A tryptophan lies in a surface loop of the target, a bacterial PemK/MazF family toxin from a type II toxin-antitoxin system, with an aspartate on one side and a proline on the other. The binder is a nanobody that sets its framework and two of its binding loops, CDR2 and CDR3, against this region. Nothing here has been assayed: every structure and every effect on binding is a model's prediction.

Target sequence: MTSWEVYEADLGWGPHPVVVISHPARATRKEFVEILDCATQRATRPPQDHEVVLGQSDGLDWPTFCKCDCIYAVPRGELKKHRGNVALERRRQIVRTVISAHGWNAL

Starting nanobody: QVQLVESGGGLVQAGGSLRLSCVVSGSDFSYSNYGWYRQAPGKQRELVAAIFDDGYTHYVDSVKGRFTISKDNAKKTVYLQMNSLKPEDTADYFCNLWYGDGGIGEVWGQGTQVTVSS

This is the structural model for those sequences.
Amino acid sequence: MTSWEVYEADLGWGPHPVVVISHPARATRKEFVEILDCATQRATRPPQDHEVVLGQSDGLDWPTFCKCDCIYAVPRGELKKHRGNVALERRRQIVRTVISAHGWNAL
Amino acid sequence: QVQLVESGGGLVQAGGSLRLSCVVSGSDFSYSNYGWYRQAPGKQRELVAAIFDDGYTHYVDSVKGRFTISKDNAKKTVYLQMNSLKPEDTADYFCNLWYGDGGIGEVWGQGTQVTVSS
């Protein structure tokens, strides 16, 4: 397990995609990993300011919002099924969106 | 255990229509999501259409306007209506079940072959 991998996690309401954003050393060693939660794009709407759309190049079968406004720490054992890796271009979009969603770009 | 049984495949001329069925047993049919996938020889299995437990549907661009996914809760059956069939639609078609917002569950049917001749 390392940064930018996409997994399915079941946190109590069924499997759904998550993106690992932990530093690679943490993702390898720590009991808890930092993730961004994802949700299926169930309507034809543009992403909100905190959302980045993932798709087939990221290991997902349909457009999926990666929600960048809340970073969760979850037990590494909750990450079950590896789906793929976030594409490099999307990694940059996610980083910028995490920064802006937390107001860090206004420092 | 959940079982998925596909049927309705066959040989059809280009421009024709077929309706695939996936009969589901051993699950809470209404609370599950279903997808039709296809695999041509030597290619990876790819999504065709998905229907979610809330009725939302998604289609890949190559089938939009030609294919329709639907379900009948009383019969515990998922359908794929395929119209305006093209030779590139030739593949084995598979039904898949999952829960939540995840994709591709562990449960697959055995598949049904669709062959579209020119």

Residues are numbered sequentially along each chain, not by an antibody scheme. At the outset, the target's Trp62 is surrounded by the binder's Leu47, Ala50, Phe52, His58 and Trp98. The target's Arg42 forms salt bridges with the binder's Asp53, Asp54 and Asp101. The CDR3 backbone hydrogen-bonds to the target's Glu8, Pro15 and Lys81, and the binder's framework Tyr37 to the target's Asp61.

All substitutions are in the binder. Each mutant is made from, and compared with, the best design so far, called the baseline.

## Mutant 1: position 99

The first substitution is Tyr99 to Asp, in CDR3, where the tyrosine only grazes the target's Pro15. Predicted affinity stays about where it was. The aspartate makes the same glancing contact, which suggests that neither side chain contributes much in this setting. The starting design remains the baseline.

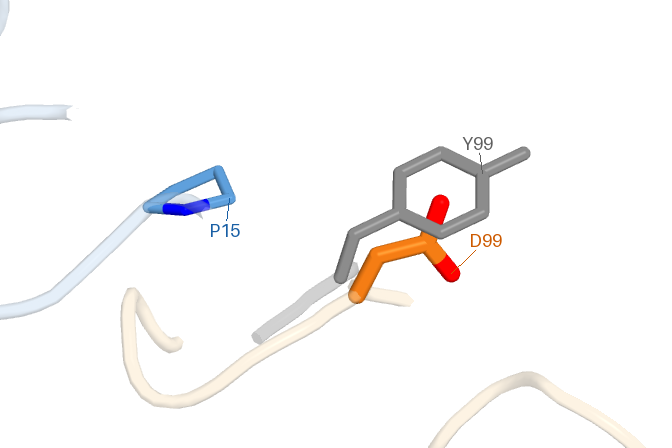
Tyr99 to Asp beside the target's Pro15, with the old side chain in gray, the new one in orange and target residues in blue. The close-ups each come from a single predicted structure, whose polar contacts are dashed; some don't hold up in repeat predictions, and the text doesn't count them.

## Mutant 2: position 104

Ile104 to Pro alters a CDR3 residue that rests against the target's Asp61 and hydrogen-bonds through its backbone to the target's Lys81. The prediction is enhanced binding. Proline keeps the Lys81 bond and gives up Asp61. The binder's Gly103 gains a backbone bond to the target's Arg83, while its Leu47 and Ala50 lose touch with Trp62. Proline restricts backbone rotation and may hold this glycine-rich loop in a favorable shape. Pro104 joins the baseline.

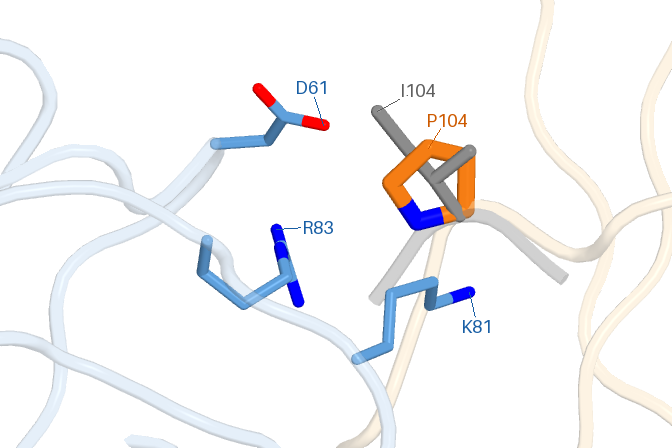
Ile104 to Pro, with the target's Asp61, Lys81 and Arg83.

## Mutant 3: position 99 with Pro104 present

Tyr99 to Asp is now made in the proline-bearing loop, where the tyrosine still just brushes the target's Pro15. This mutant counts as a heavy loss for predicted binding, and it cannot be placed reliably on the target. So faint a contact does not explain the result, but the contrast with mutant 1 suggests that the effect depends on the rest of the loop. Tyr99 stays.

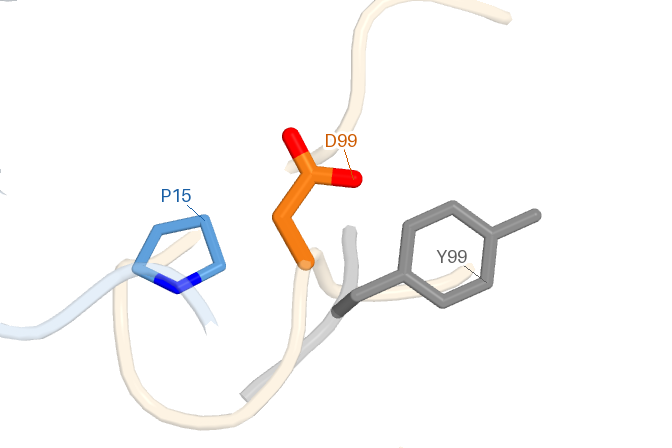
Tyr99 to Asp in the Pro104 background, near the target's Pro15.

## Mutant 4: positions 52 and 58

Phe52 to Tyr and His58 to Arg come together in CDR2. The phenylalanine lies against the target's Thr40, Arg42 and Trp62, and the histidine against its Trp62 and Pro63. The pair leaves the modelled hold far looser, with no dependable bound structure. An added hydroxyl may not fit at 52, or a flexible cation may cover Trp62 less well than a ring does. The two effects cannot be separated, and neither substitution is kept.

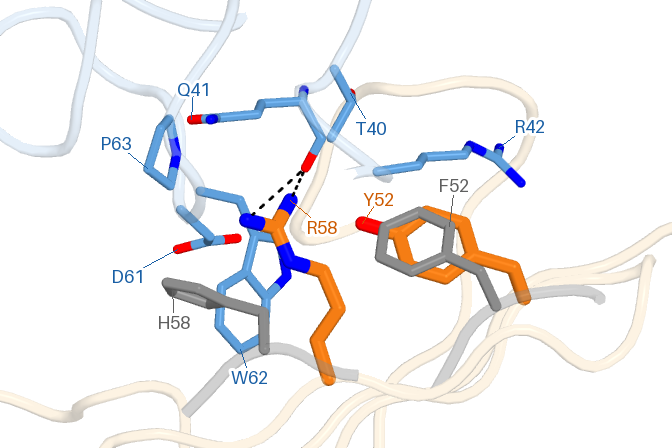
Phe52 to Tyr and His58 to Arg, with target residues including Thr40, Arg42, Trp62 and Pro63.

## Mutant 5: positions 52 and 106

Phe52 to Ile replaces the ring that meets the target's Thr40, Arg42 and Trp62, while Glu106 to Asp shortens a CDR3 side chain with no lasting target contact. Predicted affinity falls steeply, and the binding geometry becomes uncertain. Position 52 is the likelier cause, since a branched aliphatic group offers no flat face to arginine or tryptophan, though it is not tested alone here. The baseline stands.

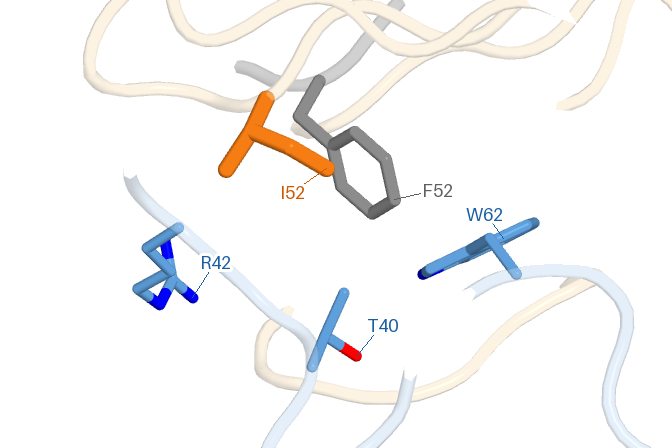
Phe52 to Ile among the target's Thr40, Arg42 and Trp62.

## Mutant 6: position 56

Tyr56 to Arg changes a CDR2 residue that hydrogen-bonds to the backbone of the target's Gln41 and leans on its Arg42. The computed verdict is greatly reduced binding, with no convincing placement of the nanobody. The likely reason is that a ring suited to lying against arginine has given way to a charge that repels it. Tyr56 is retained.

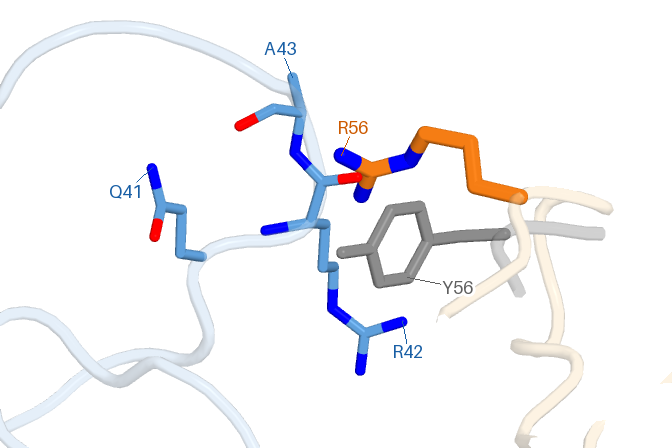
Tyr56 to Arg beside the target's Gln41, Arg42 and Ala43.

## Mutant 7: positions 52 and 56

Phe52 to Ser is paired with Tyr56 to Phe. Both original rings touch the target's Arg42; Phe52 also meets its Thr40 and Trp62, and Tyr56 bonds to its Gln41 backbone. The combination rates as a major setback for predicted binding and yields no trustworthy complex. It removes a ring at 52 and a hydrogen-bonding hydroxyl at 56, and either loss could matter. Both are discarded.

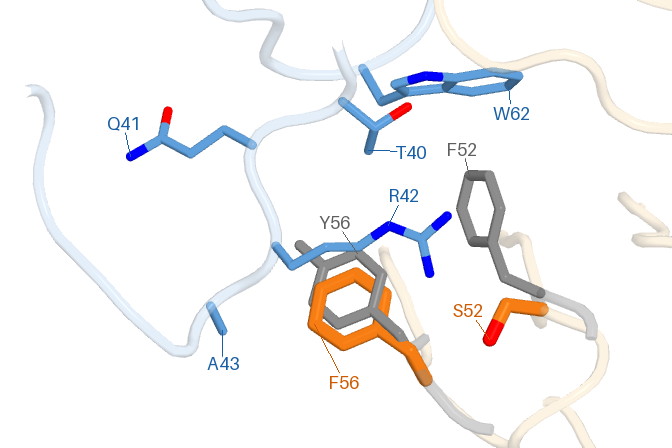
Phe52 to Ser and Tyr56 to Phe, laid onto the earlier design's pose, with the target's Thr40, Gln41, Arg42 and Trp62.

## Mutant 8: position 52

Phe52 to Ser is next made alone, at the meeting point of the target's Thr40, Arg42 and Trp62. It leaves the expected grip much weaker and the docking unresolved. This substitution is therefore enough to account for mutant 7, and the cost of Phe56 remains unknown. Serine probably leaves a gap where the phenyl ring linked the target's arginine and tryptophan. Phe52 stays.

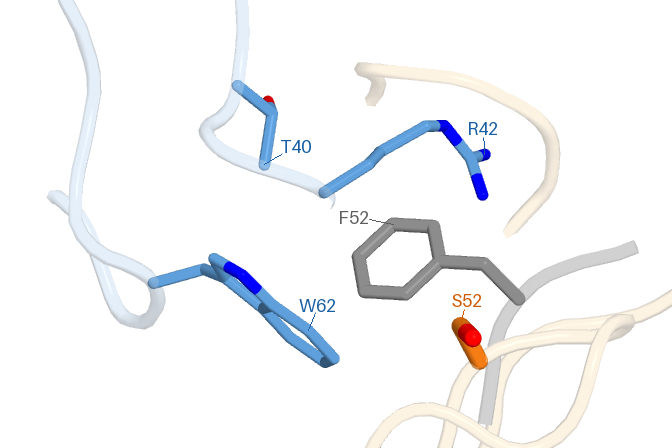
Phe52 to Ser, with the target's Thr40, Arg42 and Trp62.

## Mutant 9: position 56

Tyr56 to Leu puts an aliphatic side chain in place of the one that contacts the target's Arg42 and Gln41 backbone. Modelled affinity falls. Leucine still rests against Arg42 but cannot make the hydrogen bond to Gln41. The loss is milder than with arginine, suggesting that neutral bulk does part of the job and tyrosine's ring and hydroxyl do the rest. The baseline is unchanged.

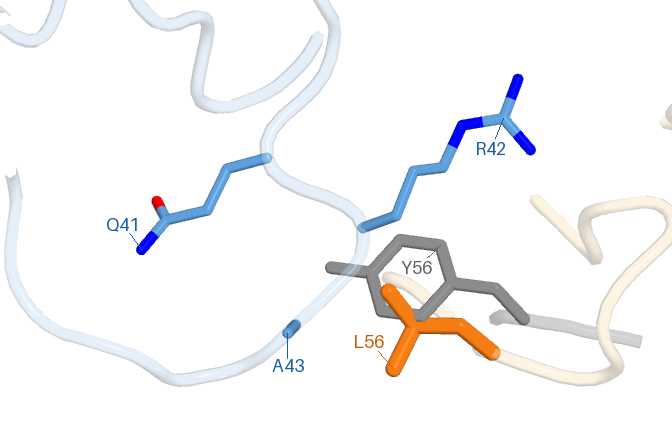
Tyr56 to Leu beside the target's Gln41, Arg42 and Ala43.

## Mutant 10: positions 54 and 102

Asp54 to Tyr in CDR2 accompanies Gly102 to Asp in CDR3. The aspartate forms a salt bridge with the target's Arg42, and the glycine a backbone-to-backbone hydrogen bond with its Pro15. The forecast is sharply reduced binding, without a well-defined complex. Tyrosine cannot replace the salt bridge, and a new acid at 102 may be repelled by the target's Glu8; either could be responsible. Neither is carried forward.

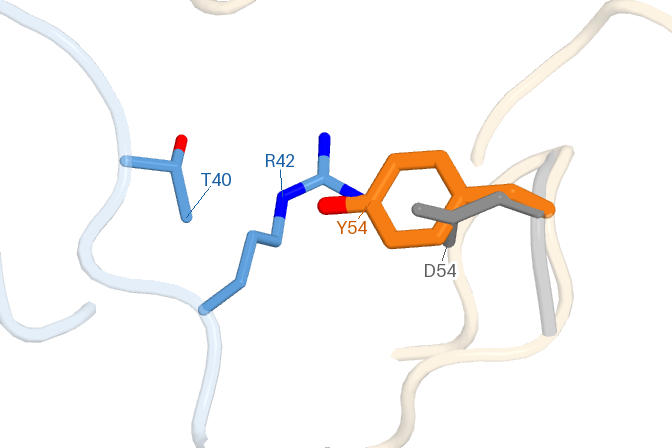
Asp54 to Tyr, laid onto the earlier design's pose, with the target's Thr40 and Arg42.

## Mutant 11: position 54

Asp54 to Arg reverses the charge of a residue paired with the target's Arg42. It proves very costly to predicted binding, and the model settles on no clear arrangement. Attraction presumably becomes repulsion. As at position 56, an arginine facing Arg42 fares poorly, and Asp54 is retained.

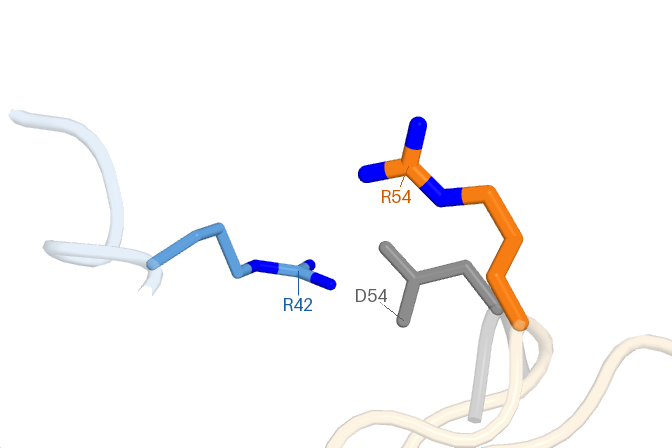
Asp54 to Arg, laid onto the earlier design's pose, next to the target's Arg42.

## Mutant 12: positions 100 and 101

Gly100 to His and Asp101 to Asn alter adjacent CDR3 residues. The glycine scarcely reaches the target's Pro15. The aspartate bonds to the target's Pro15 backbone and Thr40, touches its His16 and forms a salt bridge with its Arg42. The pair leaves the computed hold looser.

His100 now lies against the target's Gly14 and Pro15. Asn101 keeps the Pro15 bond and adds hydrogen bonds to the target's Ala39, Gln41, Trp62 and Thr64, but the salt bridge is gone. The added contacts may fail to repay that lost charge, though the histidine could also be at fault. The baseline stands.

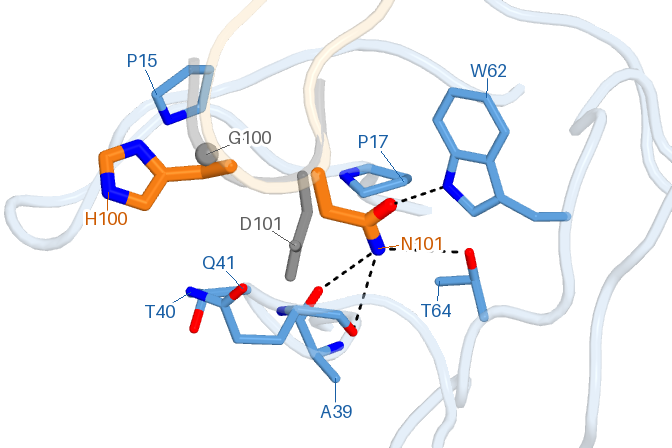
Gly100 to His and Asp101 to Asn, with target residues including Pro15, Ala39, Thr40, Gln41, Trp62 and Thr64.

## Mutant 13: positions 100 and 101

Gly100 to Glu, at the fringe of the target's Pro15, is combined with Asp101 to Asn, at the residue that engages its Thr40 and Arg42. Expected affinity drops a long way, and no reliable structure emerges. Only position 100 differs from mutant 12, so glutamate appears less acceptable there than histidine. Moving the negative charge along by one residue evidently does not substitute for Asp101, and the mutant is dropped.

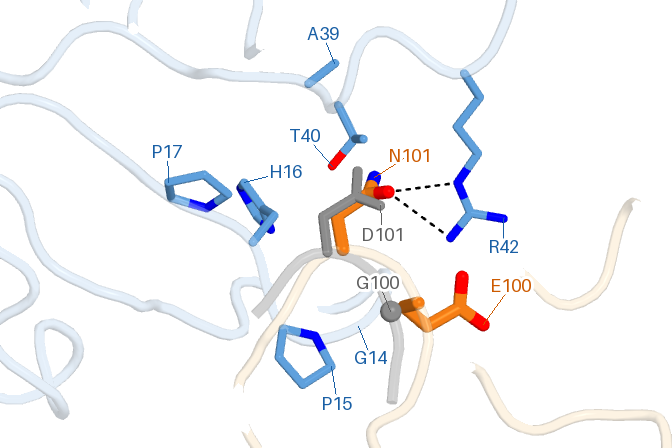
Gly100 to Glu and Asp101 to Asn, with target residues including Pro15, His16, Thr40 and Arg42.

## Mutant 14: positions 100 and 101

Gly100 to Leu and Asp101 to Tyr bring bulk to the same stretch, where the glycine skims the target's Pro15 and the aspartate meets its Pro15, His16, Thr40 and Arg42. The prediction is much weaker binding, with the nanobody's position in doubt. Crowding, lost glycine flexibility and the missing salt bridge are all plausible causes. Gly100 and Asp101 remain.

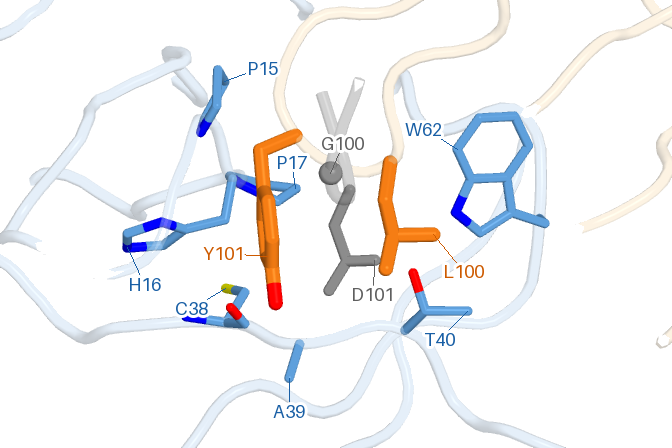
Gly100 to Leu and Asp101 to Tyr, laid onto the earlier design's pose, with target residues including Pro15, His16, Thr40 and Trp62.

## Mutant 15: positions 102 and 106

Gly102 to Ser is made with Glu106 to Asp. The glycine bonds to the target's Pro15 through its backbone, and the glutamate has no persistent partner. This pair counts as a large gain for predicted binding.

Ser102 gives up that backbone bond but hydrogen-bonds to the target's Glu8 and Arg83, nestling against its Pro15 and His16. Asp106 forms a salt bridge with the target's Lys81, and the backbone bond of the binder's Pro104 moves from Lys81 to Arg83. A hydroxyl can both donate and accept hydrogen bonds, which probably suits a spot between an acid and a base. Both new residues make contacts, so the credit cannot be divided, and both enter the baseline.

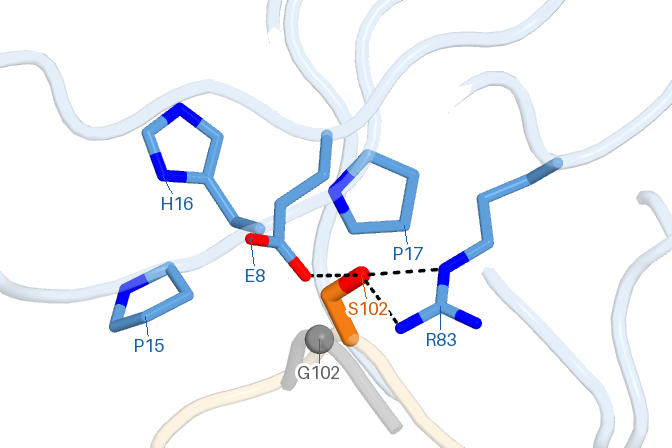
Gly102 to Ser, with the target's Glu8, Pro15, His16, Pro17 and Arg83.

## Mutant 16: positions 54 and 102

Asp54 to Asn and Ser102 to Thr are conservative in shape. The aspartate pairs with the target's Arg42, and the serine bonds to its Glu8 and Arg83. Together they leave the modelled hold far looser.

Asn54 trades the salt bridge for a hydrogen bond to the Arg42 backbone. Thr102 keeps Glu8 and touches the target's Pro17 but loses Arg83 and Pro15. Elsewhere the binder's Tyr37 parts from the target's Asp61, although its Leu47 and Ala50 regain Trp62. The missing charge, the extra methyl group or both may shift the interface. Neither substitution is kept.

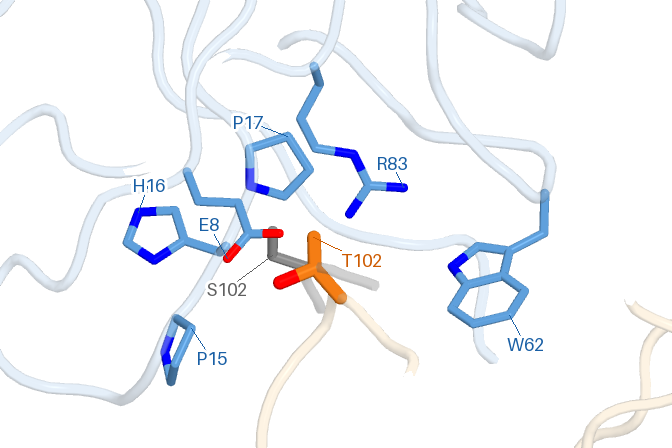
Ser102 to Thr, with target residues including Glu8, Pro15, His16, Pro17 and Arg83.

## Mutant 17: positions 101 and 102

Asp101 to Ser and Ser102 to Asp exchange two neighbors, the first bound to the target's Thr40 and Arg42, the second to its Glu8 and Arg83. Predicted affinity falls severely, and no credible complex is found. Net charge is unchanged, so placement seems to be what matters: the acid leaves Arg42 for a position beside the like-charged Glu8. The baseline keeps its original order.

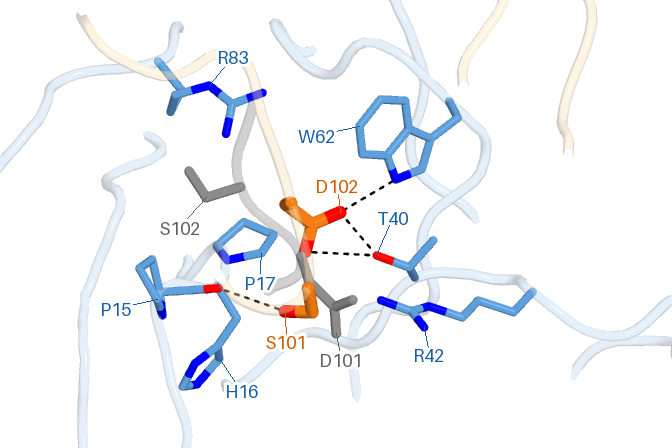
Asp101 to Ser and Ser102 to Asp, with target residues including Pro15, Thr40, Arg42 and Arg83.

## Mutant 18: positions 98 and 99

Trp98 to Leu is combined with Tyr99 to Asp. The tryptophan lies against the target's Trp62, and the tyrosine by now rests on its Pro15. The computed verdict is enhanced binding.

Leu98 maintains contact with Trp62, and the binder's Ala50 regains it. Asp99 forms salt bridges with the target's Lys81 and Arg83, which apparently outweigh its closeness to the like-charged Glu8. The binder's Asp101 loses its bond to the Thr40 backbone, and Gly103 its bond to Arg83. Asp99 made no predicted difference in mutant 1 and was very costly in mutant 3, so it probably needs the smaller Leu98, the earlier Ser102 and Asp106, or some combination to reach these partners. Both substitutions join the baseline.

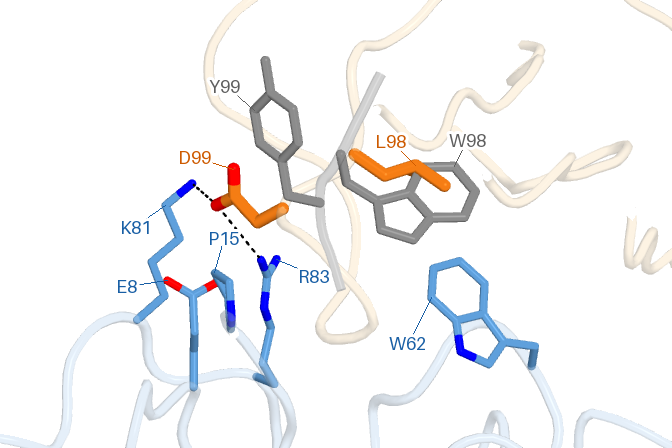
Trp98 to Leu and Tyr99 to Asp, with the target's Glu8, Pro15, Trp62, Lys81 and Arg83.

## Mutant 19: positions 50 and 56

Ala50 to Thr and Tyr56 to His both fall in CDR2. The alanine touches the target's Trp62, and the tyrosine its Arg42 and Gln41 backbone. The mutant rates as a large loss for predicted binding. Neither new residue stays in contact with the target. Threonine may crowd Trp62, and histidine may be too short to reach Gln41, but their effects are not separated. The baseline stands.

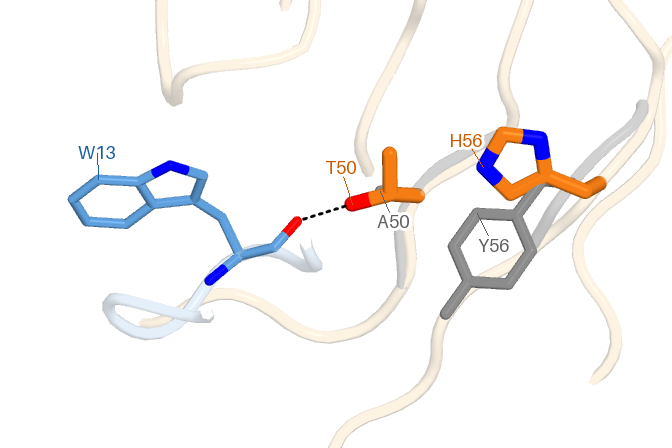
Ala50 to Thr and Tyr56 to His, with the old binder laid onto the new pose and the target's Trp13 drawn.

## What the target asks of a binder

The best design is mutant 18, with a confidently modelled interface and predicted binding far better than at the start. It carries Trp98 to Leu, Tyr99 to Asp, Gly102 to Ser, Ile104 to Pro and Glu106 to Asp, all in CDR3.

Final nanobody: QVQLVESGGGLVQAGGSLRLSCVVSGSDFSYSNYGWYRQAPGKQRELVAAIFDDGYTHYVDSVKGRFTISKDNAKKTVYLQMNSLKPEDTADYFCNLLDGDSGPGDVWGQGTQVTVSS

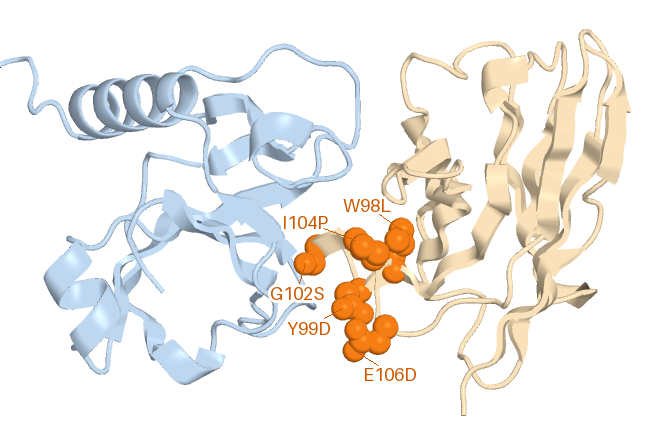
The final complex, with the target in pale blue, the binder in pale orange and the side chains that differ from the start as orange spheres.

Around the target's Arg42, the predictions favor acids and aromatic rings: the binder's Asp54 and Asp101 for salt bridges, Phe52 to reach across to Trp62, and Tyr56 to bond with the Gln41 backbone. The target's Trp62 is covered by the binder's Phe52, His58, small Ala50 and hydrophobic Leu98, while the binder's Tyr37 bonds to the adjacent Asp61.

At the charged patch formed by the target's Glu8, Lys81 and Arg83, the predictions favor a small hydroxyl-bearing residue at binder position 102, proline at 104 and short acids at 99 and 106. Those at 99, 102 and 106 improve the design only in paired substitutions, and Asp99 depends strongly on its surroundings.

The predictions disfavor positive charge facing Arg42, loss of the acid at 54 or 101, and replacement of Phe52 or Tyr56. Mutants with a side chain at 100, or with aspartate or threonine at 102, also fare worse, though always in the company of another substitution. Extra contacts alone are no guide here, since well-placed charge pairs appear to count for more.